# Tuning a minibinder against the snake phospholipase A2 inhibitor PIP

The starting design is a 72-residue helical minibinder that lays its fourth helix across a largely hydrophobic, strand-rich face of the snake phospholipase A2 inhibitor PIP. Structures and binding changes alike come from a computational model, not from measurement.

Target sequence: MKSLQTICLLFIFIARGTSDKCEICHGFGDDCDGYQEECPSPEDRCGKILIDIALAPVSFRATHKNCFSSSICKLGRVDIHVWDGVYIRGRTNCCDNDQCEDQPLPGLPLSLQNGLYCPGAFGIFTEDSTEHEVKCRGTETMCLDLVGYRQESYAGNITYNIKGCVSSCPLVTLSERGHEGRKNDLKKVECREALKPASSD

Starting binder: MTVFEDFKKLERELRESPNFPQLAKEFFEKHKDDPVMKEFLNSVKLEGFEDEDYGTHFDAFGFHILVYFLMQ

Predicted complex (target, then binder):
Amino acid sequence: MKSLQTICLLFIFIARGTSDKCEICHGFGDDCDGYQEECPSPEDRCGKILIDIALAPVSFRATHKNCFSSSICKLGRVDIHVWDGVYIRGRTNCCDNDQCEDQPLPGLPLSLQNGLYCPGAFGIFTEDSTEHEVKCRGTETMCLDLVGYRQESYAGNITYNIKGCVSSCPLVTLSERGHEGRKNDLKKVECREALKPASSD
Amino acid sequence: MTVFEDFKKLERELRESPNFPQLAKEFFEKHKDDPVMKEFLNSVKLEGFEDEDYGTHFDAFGFHILVYFLMQ
């Protein structure tokens, strides 16, 4: 009886220990191919992040497959409206196996301007860039102000800033988790209600 | 100068120059053979890339550099 229970427990651990491999890759384009690797934490899930940058007439896409924490898996959809017609679009999908289903990245929203506005900006190798007014659309009721930092010896250390209209602020949760000293660091993530134009006076 | 050193100079010192679109065009021509530039040019989808809006192209390359390194 007890020796049979011990054998059953060993089979359970063996099966679980051999099943938690995820595809690891990154690259520009619609997909990437990589190698299988066991996740460093048993609580991590296989995931795929798709990033789409649309600056008419230029657009490009990037794919990142890895083991992701639950906090990363919960990011879901993150769309930043940086200035008129310009979006940074992120989609995070986590799955139970090493083949995550692609989530389509829809085209730009057909949503109408909603009467709100935010400062918009982007810069790399700077924490502060020239601001433009962005007319928010649809459910974009918040203004994002983000400053990031990446340690990098090849290009020099990278600071960057992104501002724009957003529908929600999931990235604020990442900054509150004390991730200083990592290779990638969100030095500032602030959200506030989007602005209304002065309608009287 | 490296592609990054030239990019930093344009971004920080010359962005507001009235001839910035021409400076951006020269930047792309100078660095066309750089591996980071080649990766950008191979990965973009473009309608009218050869038009005169090299300011927008410079911003697109800035986003591409950021994504390139964040994925490493």

On helix 4, binder Phe63 sits among target Ile53, Leu55, Phe60, Ile88 and Phe122, while binder His64, Val67, Tyr68 and Met71 gather around target Phe28. Helix 1 covers target Ile124 and Phe125, and binder loop residues Lys45 and Glu47 form backbone hydrogen bonds with target Ser59 and Pro57.

Each mutant is built on and compared with the best design so far, called the template.

## Ala60Arg

Is the Ala60Arg mutant expected to bind worse than the template?

Prediction: Yes, far worse. Binder Ala60, on helix 4, rests against target Val58. With arginine, no reliable pose emerges. A long, charged side chain probably cannot fit this close, nonpolar contact. Alanine stays.

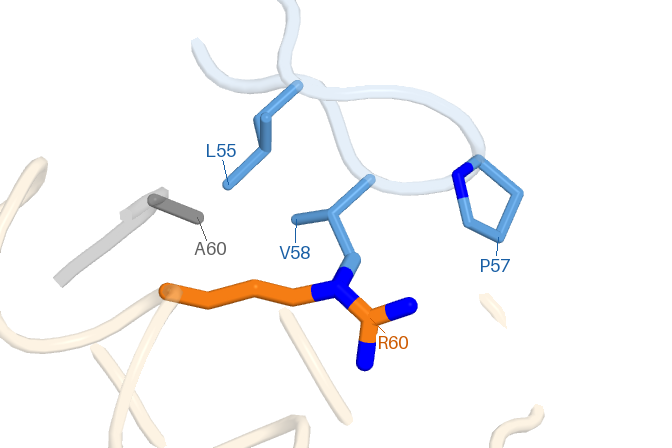
Ala60Arg near target Leu55, Pro57 and Val58, with the old side chain gray, the new one orange and target residues blue. Here and below, any dashes link polar atoms that lie close in one sampled model; some don't hold up in repeat predictions, and the text doesn't count them.

## Thr56Ile and Met71Leu

Could you tell whether Thr56Ile with Met71Leu improves the modelled affinity?

Prediction: No, affinity drops. On helix 4, binder Thr56 only grazes target Leu55 and Ala56, whereas isoleucine packs against target Pro57. Leu71 trades methionine's contacts with target His26, Gly27, Phe28 and Ala62 for target His64. Branched leucine may fit that patch poorly, though either substitution could be responsible. Neither is kept.

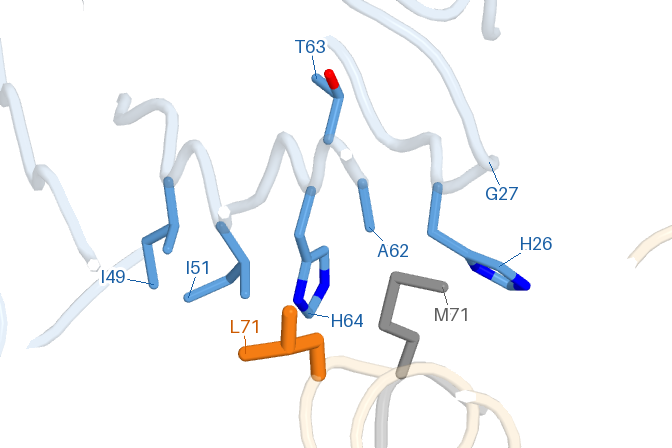
Met71Leu among target His26, Gly27, Ala62 and His64.

## Leu70Met

Is the Leu70Met mutant predicted to bind more strongly?

Prediction: No, it appears to bind more weakly. Binder Leu70, late in helix 4, packs against target Tyr160; methionine reaches target Asn184 instead. Binder Lys8 also loses its hydrogen bond to the target Ala155 backbone. A flexible, nonpolar chain may gain little beside a polar amide. Leucine stays.

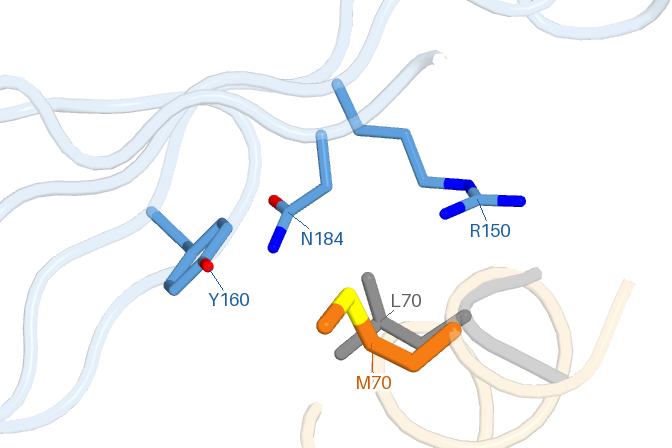
Leu70Met beside target Arg150, Tyr160 and Asn184.

## Lys45Leu and Asp59Leu

Is computed binding worse with Lys45Leu and Asp59Leu?

Prediction: Yes, much worse. In the template, the binder's Lys45 backbone pairs with target Ser59, and Asp59 on helix 4 leans on target Trp83. The mutant has no dependable pose, leaving no new contacts to show which leucine causes trouble. Both are discarded.

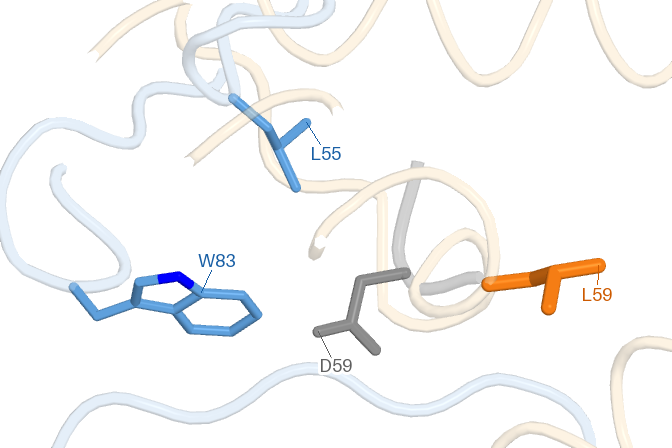
Asp59Leu near target Leu55 and Trp83, with the mutant laid onto the earlier pose.

## Phe4Tyr and His64Phe

Would you expect Phe4Tyr with His64Phe to improve affinity?

Prediction: Yes, affinity improves. On helix 1, binder Tyr4 keeps target Phe125 and Ala155 but loses Tyr154. Binder Phe64 touches target Phe28 and Phe60, as histidine did, and binder Val67 now reaches that Phe60 too. A nonpolar ring plausibly suits these aromatic partners better, although the two substitutions are not tested separately. Both enter the template.

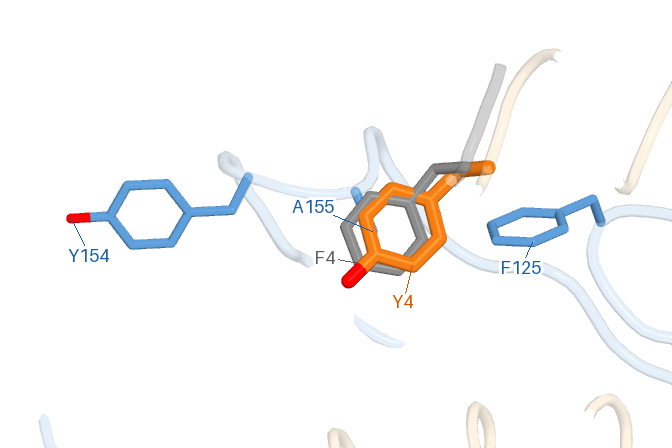
Phe4Tyr beside target Phe125, Tyr154 and Ala155.

## Tyr4Phe and Leu46Val

Is the mutant with Tyr4Phe and Leu46Val predicted to bind more strongly?

Prediction: Yes, it appears stronger. Restoring binder Phe4 recovers contact with target Tyr154, which binder Asp34 now hydrogen-bonds to and Val36 packs against. In the binder's loop, Val46 meets target Pro57, where leucine met Val58. Better enclosure of target Tyr154 may help, but either substitution could drive the gain. Both are carried forward.

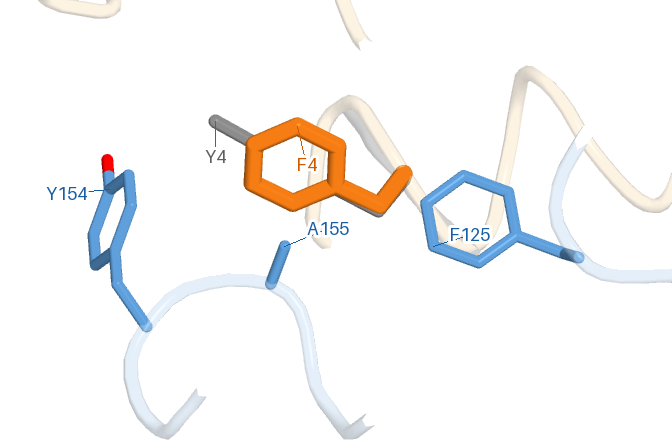
Tyr4Phe beside target Phe125, Tyr154 and Ala155.

## Phe64Leu and Met71Val

Do Phe64Leu and Met71Val make predicted binding worse?

Prediction: Yes, far worse. Binder Phe64 and Met71 both touch target Phe28 in the template, and the mutant finds no convincing pose. Shrinking both may leave that patch underfilled, and valine is also a poor helix former. The template stands.

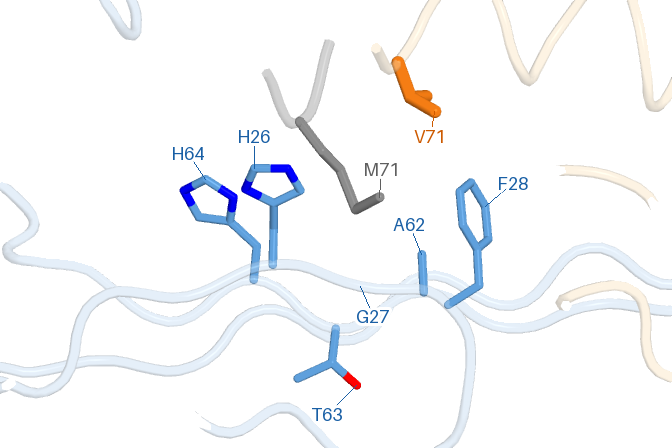
Met71Val near target His26, Gly27, Phe28 and Ala62, with the mutant laid onto the earlier pose.

## Thr56Ile and Phe63Trp

Can you say whether Thr56Ile with Phe63Trp raises the computed affinity?

Prediction: No, affinity falls. Binder Ile56 shifts from target Leu55 to Pro57 while keeping Val58. Binder Trp63 stays in the hydrophobic pocket and reaches target Ile162, but both it and binder Asp59 lose target Trp83. The larger ring may crowd the pocket, though Ile56 could also be at fault. Neither is kept.

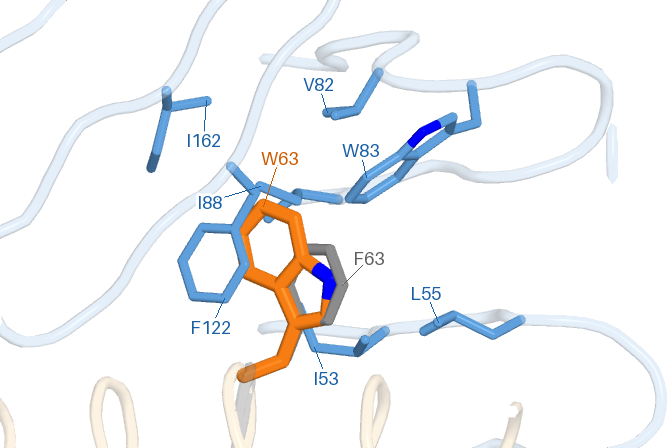
Phe63Trp among target Ile53, Leu55, Trp83, Ile88, Phe122 and Ile162.

## Phe64Tyr and Gln72Asn

Is stronger binding predicted with Phe64Tyr and Gln72Asn?

Prediction: No, it appears far weaker. Binder Tyr64 still touches target Phe28 and Phe60. The binder's terminal Asn72 keeps glutamine's backbone hydrogen bond to target Arg150 and adds a bond to target His26. However, binder Asp34 and Val36 release target Tyr154, and binder Ser43 leaves target Phe28. Burying tyrosine's hydroxyl may be costly, but that is not tested alone. Both are dropped.

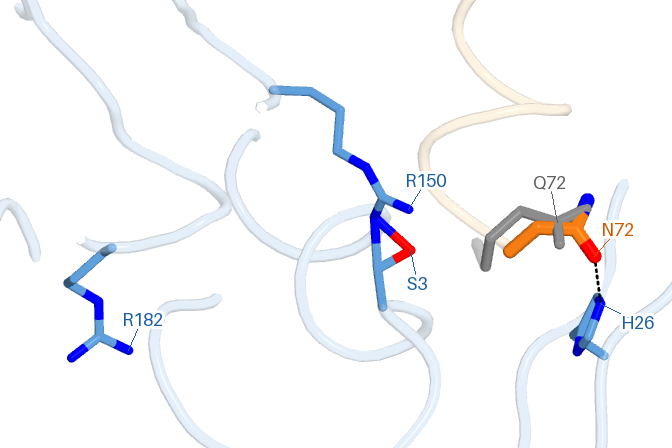
Gln72Asn near target His26, Arg150 and Arg182.

## Leu70Met on the updated template

Is Leu70Met expected to bind worse than the present template?

Prediction: Yes, worse. This time binder Met70 retains leucine's contacts with target Arg150 and Tyr160 while adding Asn184, but binder Phe4, Asp34 and Val36 all lose target Tyr154. Both methionine mutants reach target Asn184 and lose contact elsewhere, suggesting that the longer chain nudges the binder out of place. Leucine stays.

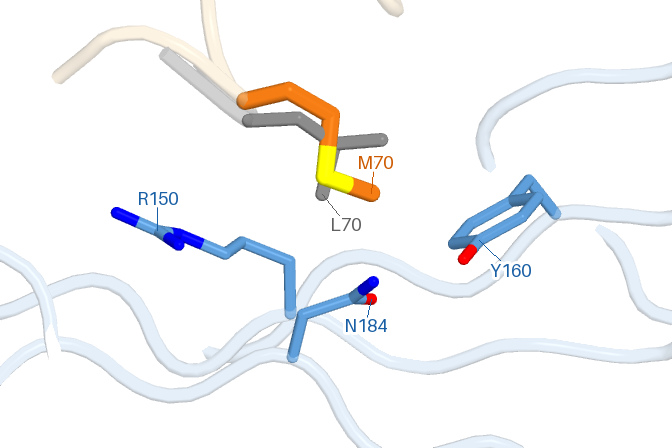
Leu70Met on the updated template, beside target Arg150, Tyr160 and Asn184.

## His57Met

Could you tell whether His57Met improves the modelled affinity?

Prediction: Yes, affinity rises. Binder residue 57, on helix 4, packs against target Val58 before and after. Binder Phe49 now joins it there, and binder Asp53 meets target Pro57 as binder Val46 lets go. Flexible, nonpolar methionine probably suits valine better than a polar ring does. It joins the template.

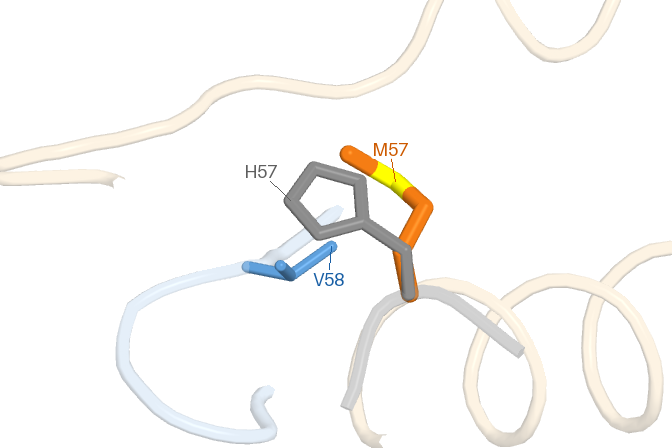
His57Met against target Val58.

## Phe64Pro and Leu66Asp

Is the mutant with Phe64Pro and Leu66Asp predicted to bind more strongly?

Prediction: No, it appears much weaker. The binder adopts a different pose. Its residue 64 leaves target Phe28 and Phe60 for Arg150 and Tyr160, while its residue 66 abandons target Phe122 and Tyr160 and merely brushes target His64. Proline likely disrupts helix 4, and aspartate puts charge on its hydrophobic face. Neither is kept.

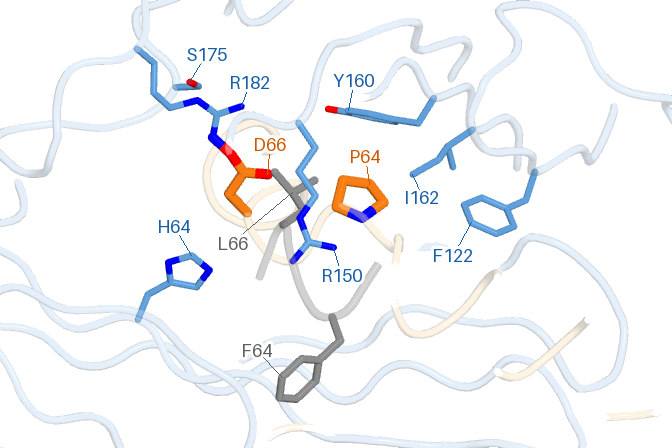
Leu66Asp and Phe64Pro near target His64, Phe122, Arg150 and Tyr160, with the old binder laid onto the new pose.

## Asp59Ala

Is computed binding worse with Asp59Ala?

Prediction: No, the two are comparable. Binder Ala59 packs against target Trp83 just as aspartate does, so the negative charge seems dispensable. The template keeps aspartate.

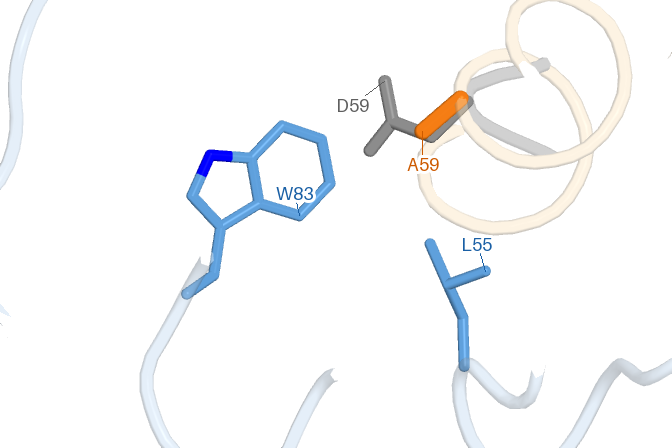
Asp59Ala near target Leu55 and Trp83.

## Lys8His

Would you expect Lys8His to improve affinity?

Prediction: No, affinity holds steady. At binder position 8, on helix 1, lysine and histidine both lie against target Phe125, which apparently accepts either a chain or a ring. Lysine stays.

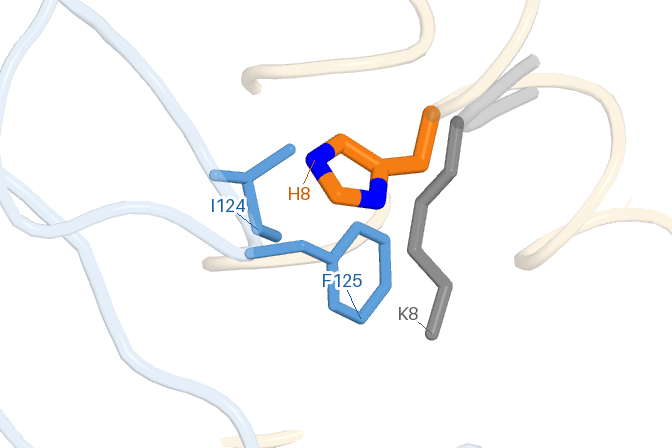
Lys8His beside target Ile124 and Phe125.

## Asp34Gly and Phe49Tyr

Is stronger binding predicted with Asp34Gly and Phe49Tyr?

Prediction: No, it appears weaker. Both binder loop positions lose steady contact: Gly34 lacks aspartate's hydrogen bond to target Tyr154, and Tyr49 leaves target Val58. Binder Val36 and Asp53 also disengage, and new packing on target Phe60, Val86 and Ile124 seemingly fails to compensate. Either substitution could be responsible, and neither is kept.

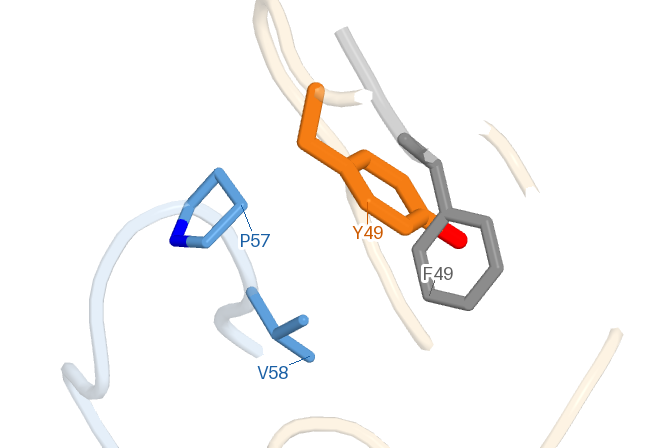
Phe49Tyr near target Pro57 and Val58.

## Gly62Ala

Is the Gly62Ala mutant expected to bind worse than the template?

Prediction: No, it is about the same. On helix 4, binder Gly62 and its replacement both only skim target Phe122 and Ile124. The added methyl seems to fill little of consequence, so glycine stays.

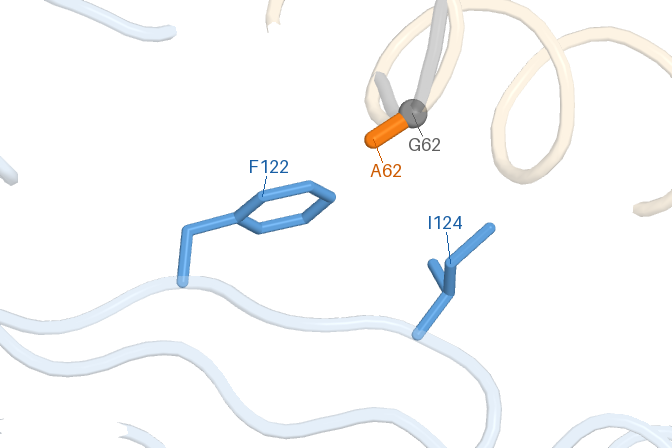
Gly62Ala near target Phe122 and Ile124.

## The final design

The best design carries Leu46Val, His57Met and His64Phe. It has a confidently modelled interface and is predicted to bind far better than the start.

Final binder: MTVFEDFKKLERELRESPNFPQLAKEFFEKHKDDPVMKEFLNSVKVEGFEDEDYGTMFDAFGFFILVYFLMQ

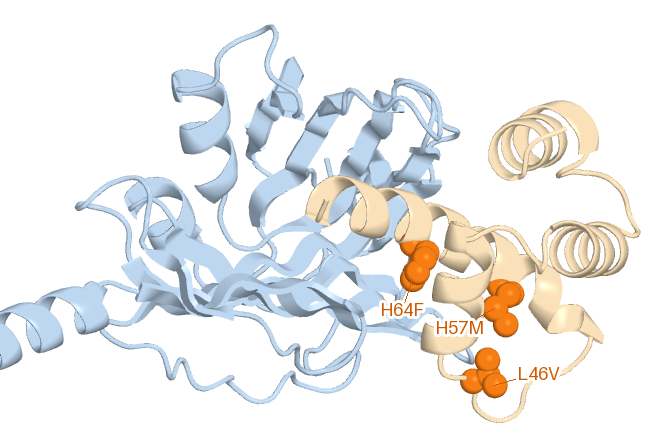
The final complex, with the target pale blue, the binder pale orange and side chains that differ from the start as orange spheres.

## What this target wants

The predictions favor an intact, largely nonpolar helix 4. On the binder, that means Phe63 in the pocket around target Ile53 and Phe122, Phe64 against target Phe28 and Phe60, and Met71 reaching target His26 and Ala62, although these preferences rest on paired substitutions. Single substitutions support methionine at binder position 57 and a small alanine at 60, both against target Val58, and leucine at 70 against target Tyr160.

Around that helix, the favored design keeps its loop backbone bonded to target Pro57 and Ser59, and holds target Tyr154 with binder Phe4, Asp34 and Val36. Binder positions 8, 59 and 62 tolerate the modest changes tried alone.

The predictions argue against arginine at binder position 60 and methionine at 70. Less directly, they warn against proline or buried charge in helix 4, a larger ring at 63, a hydroxyl at 64, and smaller side chains around target Phe28. Gaining a contact is not enough, since several mutants do so and are still predicted to bind worse.